Editing a minibinder against a DUF4440 domain-containing protein

Our target was a DUF4440 domain-containing protein from Gammaproteobacteria.

Here is the target sequence: MHSYNTRQNPDVVTRLLHPSFREVGRSGNRFDYEETLASLKGEANSAGLIHSQDYECIELEPYTQLLLYKSAWVDESCVISTFTQCSSIWVFTGQSWQMQYHQGTPCASFEFVSAVVG

And here is the starting binder: MSKKELKELKKKLLEQIFIFHSGMELDGSVANEELVEEYVDFLAEFLSGKASDKEQVEILERILEDFPNFSESQKEEIREVIEELKKQ

Structure prediction before any mutation:
């Protein structure tokens, strides 16, 4: 899981990330829960935004869901980069749903869907 | 479909909407900021049991209109729940 948002709350991570979390990033490198938390805390202010779309869940088991979506980085000049196919496995712990696995794979560019905010 | 089947579809959809909201929250996605309040309001209304079938339809239709970021497969599941609620 990657975040370029400088305002991400560490309490969100501890609530939603499973303690046994593992990730394979766009680089092919592996990260665990502590490395992910440290990366978010060391995050620099960024002048860009993460766009995401094409969300879908696939139920693997009653307490295990596969989440799929696409993401990309949009900088201040509206230049779009870092197109990523994202997948994650969410598990129900008896109390809440937590992300136990994430993988981001570089992909070809895709067309942004238009969002209409009411 | 049966009342039991509709109840199970609504539970499944609710769990998936929570996962969508949570995934967007972890990413800090810009498209998610404007929809976070919509999802929180939807979950509170749905989980409280106070929303009528008509109100549930209205909320789900707003989510489809305001959050275009679902895959077509996921949108079809939401439309199915909407159609069944309208039959009630």
């Amino acid at each position: 899981m990657h975040s370029y948002n400088t305002r991400q709350n560490p309490d969100v991570v501890t609530r939603l990330l499973h303690p046994s979390f593992r990730e394979v990033g766009r680089s092919g490198n592996r990260f665990d829960y502590e490395e992910t938390l440290a990366s978010l805390k060391g995050e620099a202010n960024s002048a860009g935004l993460i766009h995401s779309q094409d969300y879908e869940c696939i139920e693997l088991e009653p307490y295990t869901q596969l989440l799929l979506y696409k993401s990309a980085w949009v900088d201040e000049s509206c230049v779009i980069s870092t197109f990523t196919q994202c997948s994650s496995i969410w598990v129900f712990t008896g109390q809440s749903w937590q992300m136990q696995y994430h993988q981001g794979t570089p992909c070809a560019s895709f067309e942004f869907v238009s969002a209409v905010v009411g | 479909m049966s009342k039991k089947e509709l109840k199970e579809l609504k539970k499944k959809l609710l769990e998936q909407i929570f996962i969508f909201h949570s995934g967007m929250e972890l990413d800090g996605s810009v498209a998610n900021e404007e929809l976070v309040e919509e999802y929180v309001d939807f979950l509170a209304e749905f989980l409280s049991g106070k929303a009528s079938d008509k109100e549930q339809v209205e909320i789900l239709e707003r989510i489809l209109e305001d959050f275009p970021n679902f895959s077509e497969s996921q949108k079809e599941e939401i439309r199915e729940v909407i159609e069944e609620l309208k039959k009630q």

All structures and binding effects were computed, not measured.

We began with binder edits D66L and Q74I. D66, in helix 3, had no steady target contact, while Q74, in helix 4, hydrogen-bonded to the backbone of target C57. Per the model, binding moved sharply downward relative to the parent sequence, meaning our best design so far. No reliable complex emerged. Isoleucine's side chain cannot make that hydrogen bond, which may have contributed.

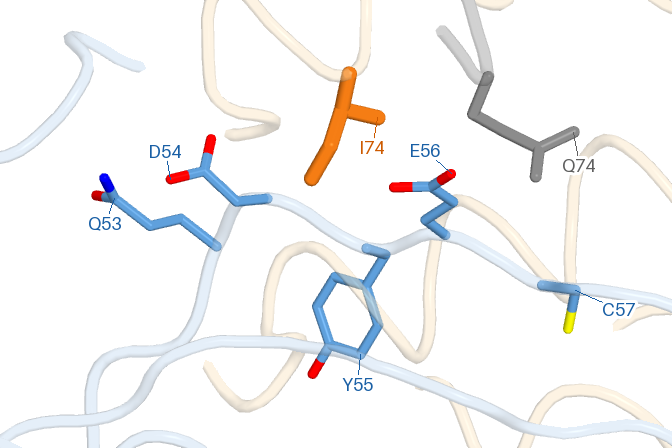
Q74I, overlaid on the parent pose near target Y55, E56 and C57, with the old side chain gray, the new one orange and target residues blue. Here and below, any dashes link polar atoms that lie close in one sampled model; the text follows the consensus of the predictions, so the two can differ.

Round two paired E15L and M24E in helix 1, where E15 lay against target W97 and M24 against target Y55. Predicted binding went down. L15 reached target Q65 as well as W97, but E24 only grazed Y55. The binder shifted, and its F20 lost target E56, C57 and L67. A carboxylate probably covered the tyrosine ring less well than methionine had.

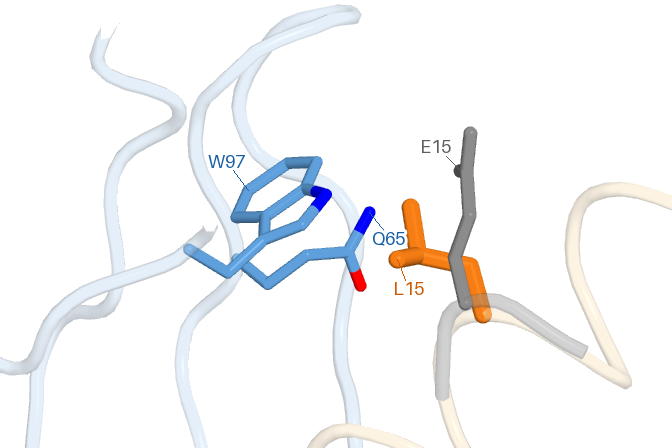
E15L beside target Q65 and W97.

Next came E25S and Q74E. Binder E25 touched target V12 and L16, with a salt bridge to R15 and a backbone hydrogen bond to Q8; Q74 bonded to target C57. Once edited, the binder was expected to grip far more loosely than the parent sequence. Its placement became uncertain. Serine could not preserve the salt bridge, and glutamate lacked glutamine's hydrogen-bond donor, so either might have hurt.

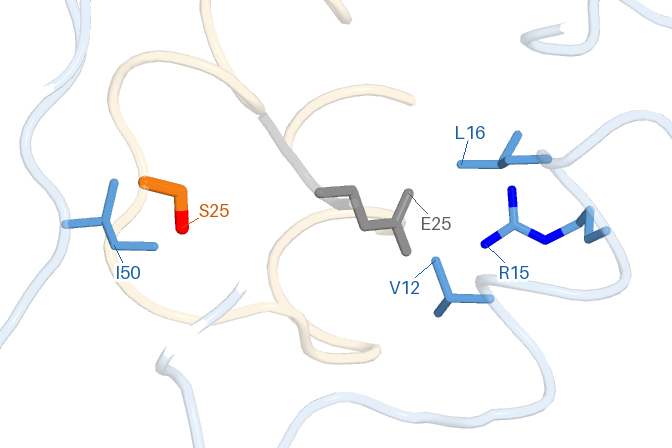
E25S, overlaid on the parent pose near target V12, R15 and L16.

Round four made E15S and F18H, at two helix 1 positions resting on target W97. With these, the modelled binder held the target more firmly. Both new residues still met W97, and binder K12 gained contact with target E59. Perhaps smaller side chains let the helix settle better. Both edits entered the parent sequence.

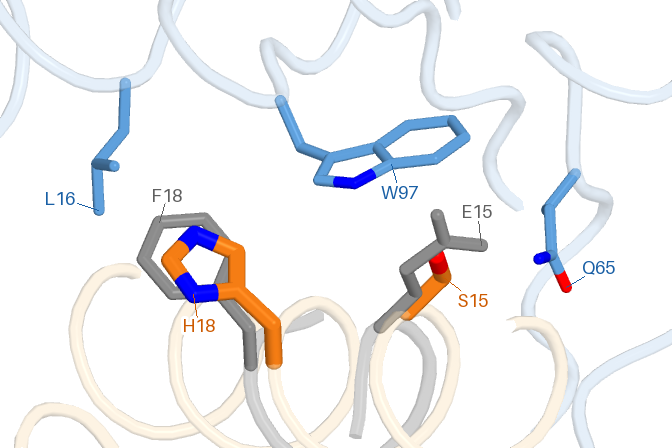
E15S and F18H near target L16, Q65 and W97.

Round five tried F20Y and P68A. F20, in helix 1, touched target Y55, and P68, in a loop, touched target A115. The pair disfavored predicted binding. Y20 added target C57 and L67, but A68 merely brushed the target's tail, and binder H18 lost target W97. Those losses may have outweighed the gains.

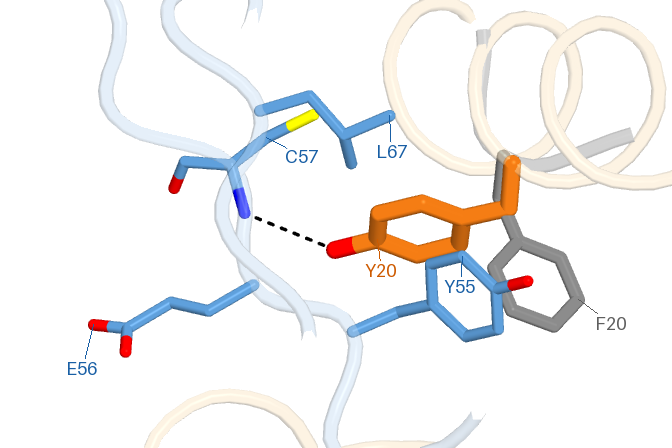
F20Y beside target Y55, C57 and L67.

Then came S15N and P68E, replacing residues that touched target W97 and A115, respectively. Per the model, binding fell far below that of the parent sequence. There was no trustworthy pose, so contacts could not explain the drop.

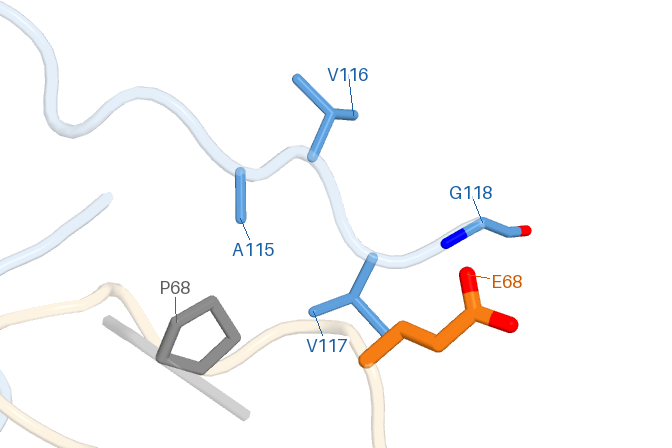
P68E, overlaid on the parent pose near target A115 through G118.

Round seven combined L26T with D66E. L26, in helix 1, nestled among target V13, L16, W90 and M99, while D66 had no steady partner. Predicted binding went down steeply. The binder could not be placed reliably. Threonine, shorter and more polar than leucine, plausibly left that hydrophobic pocket underfilled.

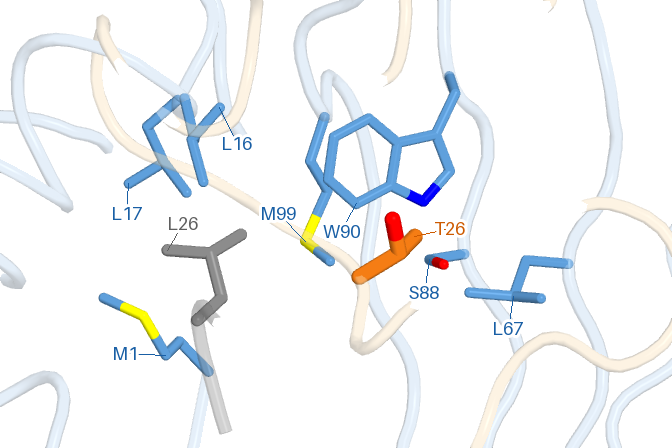
L26T, overlaid on the parent pose near target L16, W90 and M99.

Round eight made L26S and V30F. L26 occupied that same pocket, and binder loop residue V30 had no lasting contact. Once these were made, the binder was expected to grip much more loosely. No dependable complex appeared. Serine likely offered too little nonpolar surface, although the bulky phenylalanine could also have interfered.

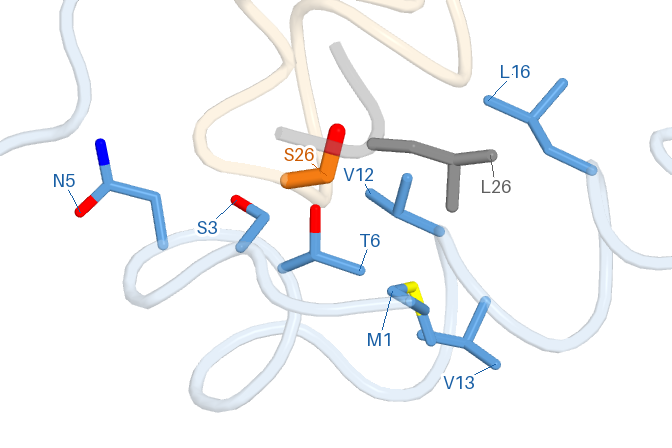
L26S, overlaid on the parent pose near target V12, V13 and L16.

In round nine we had K12R and S29G. K12, in helix 1, lay against target E59, and loop residue S29 hydrogen-bonded to target S52. With these edits, the modelled binder held on less firmly. R12 formed a salt bridge with target E59, while G29 scarcely reached target I50. Glycine may have loosened the loop by more than a salt bridge could repay.

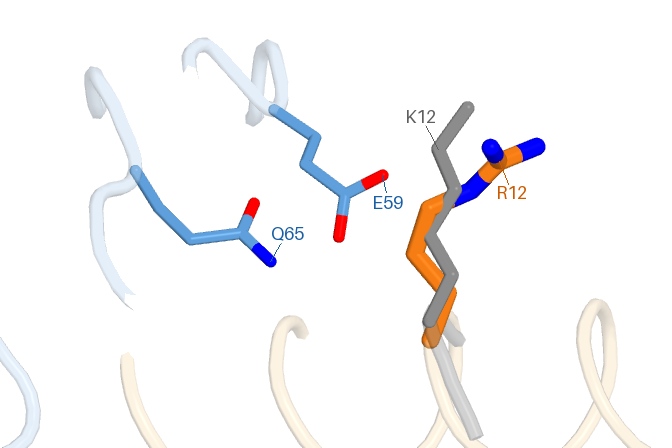
K12R beside target E59 and Q65.

Round ten brought F20I and S29A, where F20 touched target Y55 and S29 bonded to target S52. Together they favored predicted binding. I20 met target Y55 and C57, A29 rested on target I50, and binder S73 gained a hydrogen bond to target E56. Compact nonpolar side chains apparently suited these spots, and the serine's bond seemed dispensable. Both edits were carried forward.

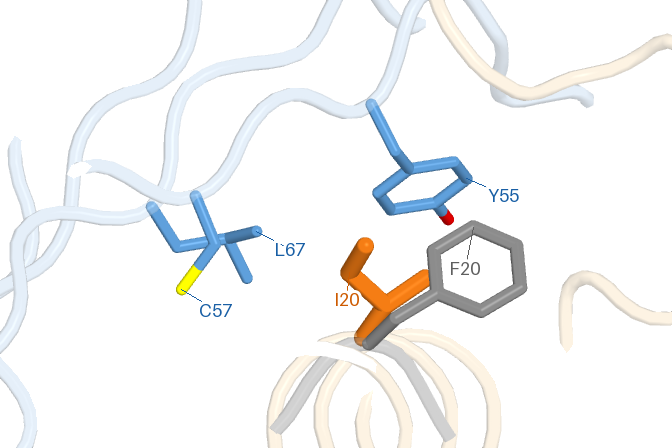
F20I beside target Y55, C57 and L67.

Round eleven made G23Q and E25Y in helix 1. G23 only skimmed target L67 and W90; E25 touched target V12 and L16 and paired with R15. Per the model, binding moved upward. Q23 lay against target L67, Y69 and W90, hydrogen-bonding to Y69, S88 and W90. Y25 gave up the salt bridge but covered target Q8, V12 and L16 and bonded to the N9 backbone. Glutamine probably filled a hollow and satisfied its polar groups, though neither edit was tested alone. Both joined the parent sequence.

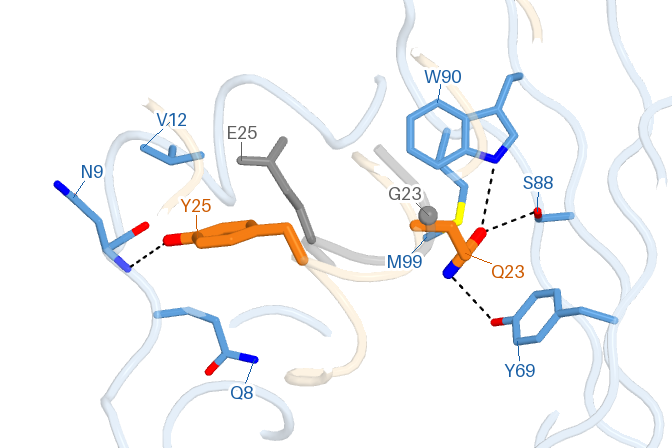
G23Q and E25Y among target Q8, N9, V12, Y69, S88 and W90.

Next were D27E and F70K. D27, ending helix 1, hydrogen-bonded to target Y69, and loop residue F70 grazed target D54 and Y55. Here predicted binding went down. E27 kept the bond and reached target I50, while K70 brushed target Y55. However, binder I19 lost target C57, and binder N69 lost its packing against target Q53 and Y55, suggesting that the edits unsettled their neighbors.

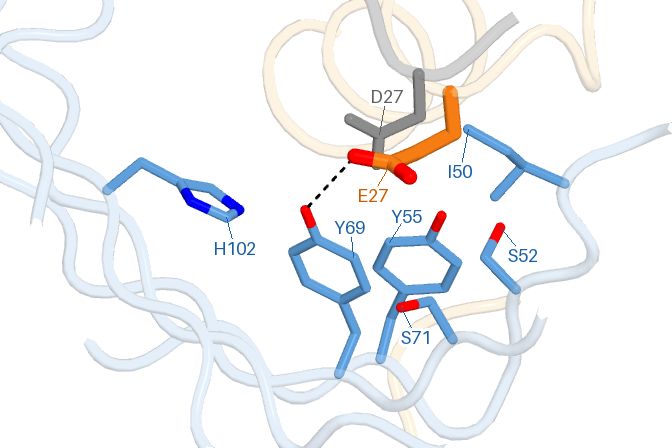
D27E near target I50, Y69 and H102.

Round thirteen tried I19L and Q74W. I19, in helix 1, sat among target C57, Q65, L67, W90 and W97, and Q74 bonded to the C57 backbone. Once edited, the binder was expected to grip more loosely than the parent sequence. L19 no longer reached target C57, and W74 lay against target E56 and C57 without the hydrogen bond. Isoleucine's branching, glutamine's amide or both may have mattered.

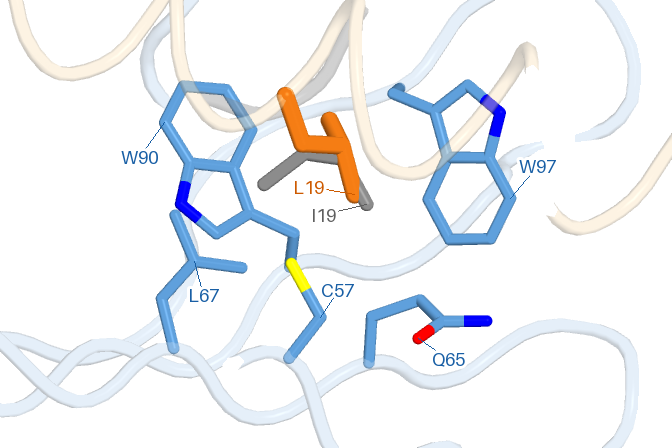
I19L among target C57, Q65, L67, W90 and W97.

Round fourteen paired K12N with S71Y. K12 touched target E59, while binder loop residue S71 touched target D54 and hydrogen-bonded to the Y55 backbone. With these, the modelled binder held the target less firmly. N12 bonded to target Q65, but Y71 found no steady partner, and binder N69 lost its backbone bonds to target D54 and Y55. Tyrosine was probably too large for that close pairing of backbones.

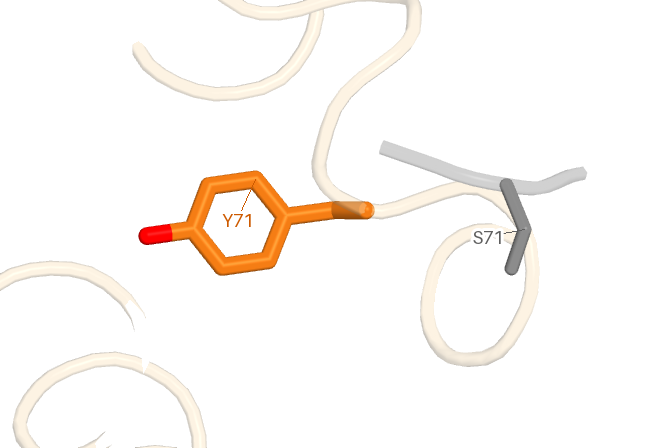
S71Y, with the parent binder overlaid on the new pose and no target residue near enough to draw.

Then came H18S and Q74K. H18 lightly touched target W97, and Q74 still bonded to target C57. This pair strongly disfavored predicted binding. S18 had no lasting contact, K74 only grazed target Y55 and C57, and binder K12, I19 and S73 all lost some packing. Losing glutamine's bond may have unseated this side of the binder.

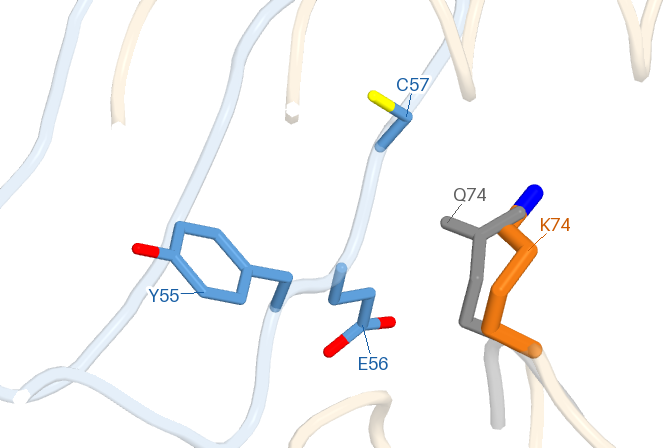
Q74K beside target Y55, E56 and C57.

Round sixteen made I19E and L26A. I19 occupied the patch around target L67 and W97, and L26 the pocket around target V13 and M99. Per the model, binding moved far downward. No credible pose remained. Putting charge into one largely hydrophobic site while underfilling the other was the likely cause.

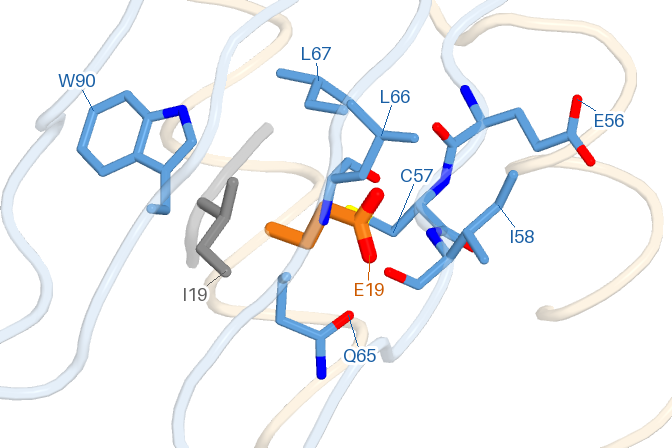
I19E, overlaid on the parent pose near target C57, L67 and W90.

Round seventeen combined Q16N and L26K. Q16, in helix 1, touched target C57 and hydrogen-bonded to Q65, while L26 filled its usual pocket. Predicted binding dropped sharply. The arrangement of the complex was uncertain. Lysine's charge was probably costly to bury, and the shorter asparagine may have fallen short of its partner.

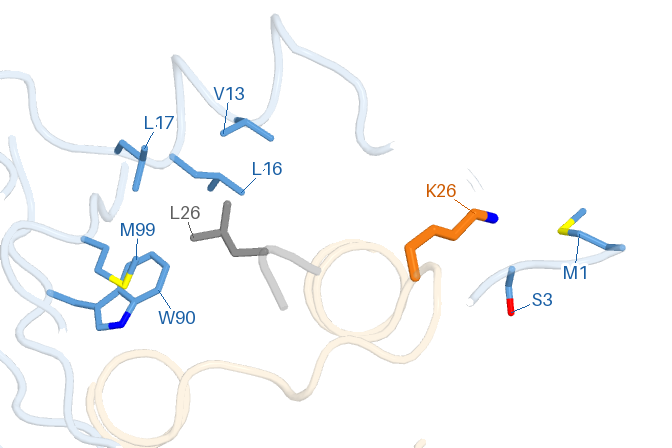
L26K, overlaid on the parent pose near target V13, L16, W90 and M99.

Round eighteen brought Q23W and G28D. Q23 bonded to target Y69, S88 and W90, and loop residue G28 brushed target Q8. Once these were made, the expected grip was looser. W23 added target Y55 and M99 but kept only the Y69 hydrogen bond, while D28 grazed target T6. Binder Y25 and L26 lost their bonds to target N9 and Q8, so added bulk may have displaced that target loop.

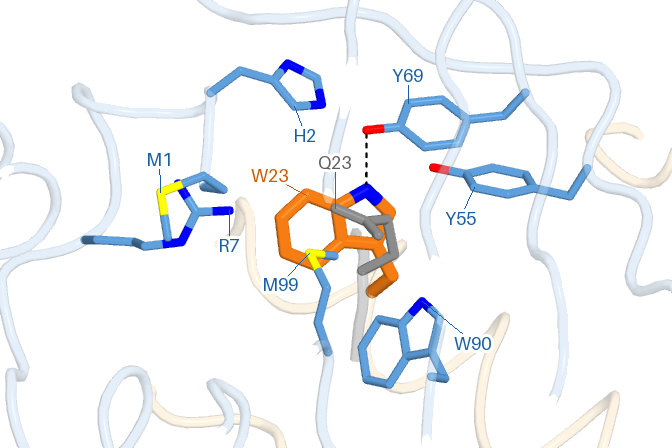
Q23W among target Y55, Y69, W90 and M99.

Round nineteen made the loop edits P68M and N69I. P68 touched target A115; N69 touched target Q53 and Y55 and paired its backbone with D54 and Y55. With these, the modelled binder held the target about as firmly, and the parent sequence stayed. M68 skimmed the target's tail, and I69 kept the backbone bonds and the packing against target Y55. The backbone probably mattered more than the side chain at position 69.

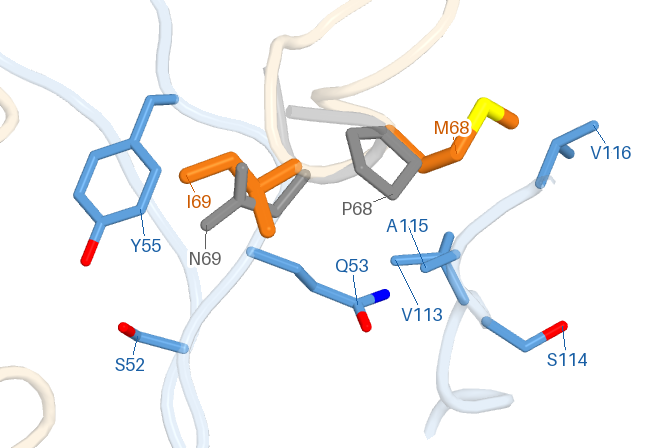
P68M and N69I near target Q53, Y55 and V113 through V116.

The best design was therefore the one from round eleven, carrying E15S, F18H, F20I, G23Q, E25Y and S29A. It was predicted to bind far better than the start, with a confidently modelled interface.

Here is its sequence: MSKKELKELKKKLLSQIHIIHSQMYLDGAVANEELVEEYVDFLAEFLSGKASDKEQVEILERILEDFPNFSESQKEEIREVIEELKKQ

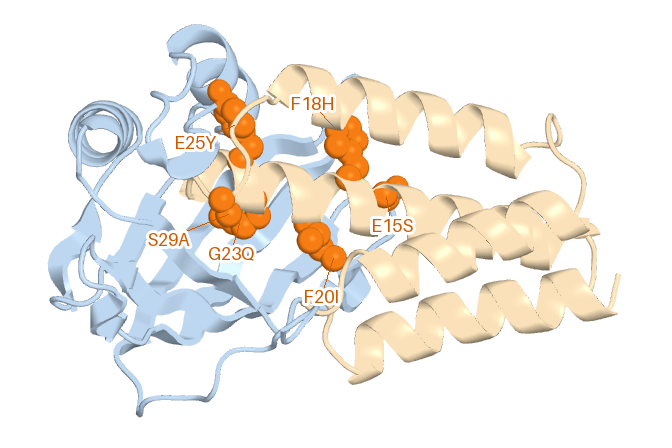
The final complex, with the target pale blue, the binder pale orange and side chains that differ from the start as orange spheres.

So what did this target want? The predictions favored hydrophobic anchors on binder helix 1, isoleucine at 19 and leucine at 26, flanking target W90. Between them, they favored glutamine at 23, bonding to target Y69, S88 and W90. Around that core, the preferred binder had serine at 15, histidine at 18, compact nonpolar residues at 20 and 29, and tyrosine at 25, while retaining K12, Q16, M24 and D27. A second hold came from binder N69, S71 and Q74 along the target backbone from D54 to C57, where the predictions favored intact backbone pairing, a small residue at 71 and an amide at 74.

Because edits came in pairs, these preferences were inferences. With that caution, the predictions argued against charge at binder positions 19 and 24, small or polar residues at 26, glycine at 29, large aromatics at 23 and 71, and every replacement tried for Q74.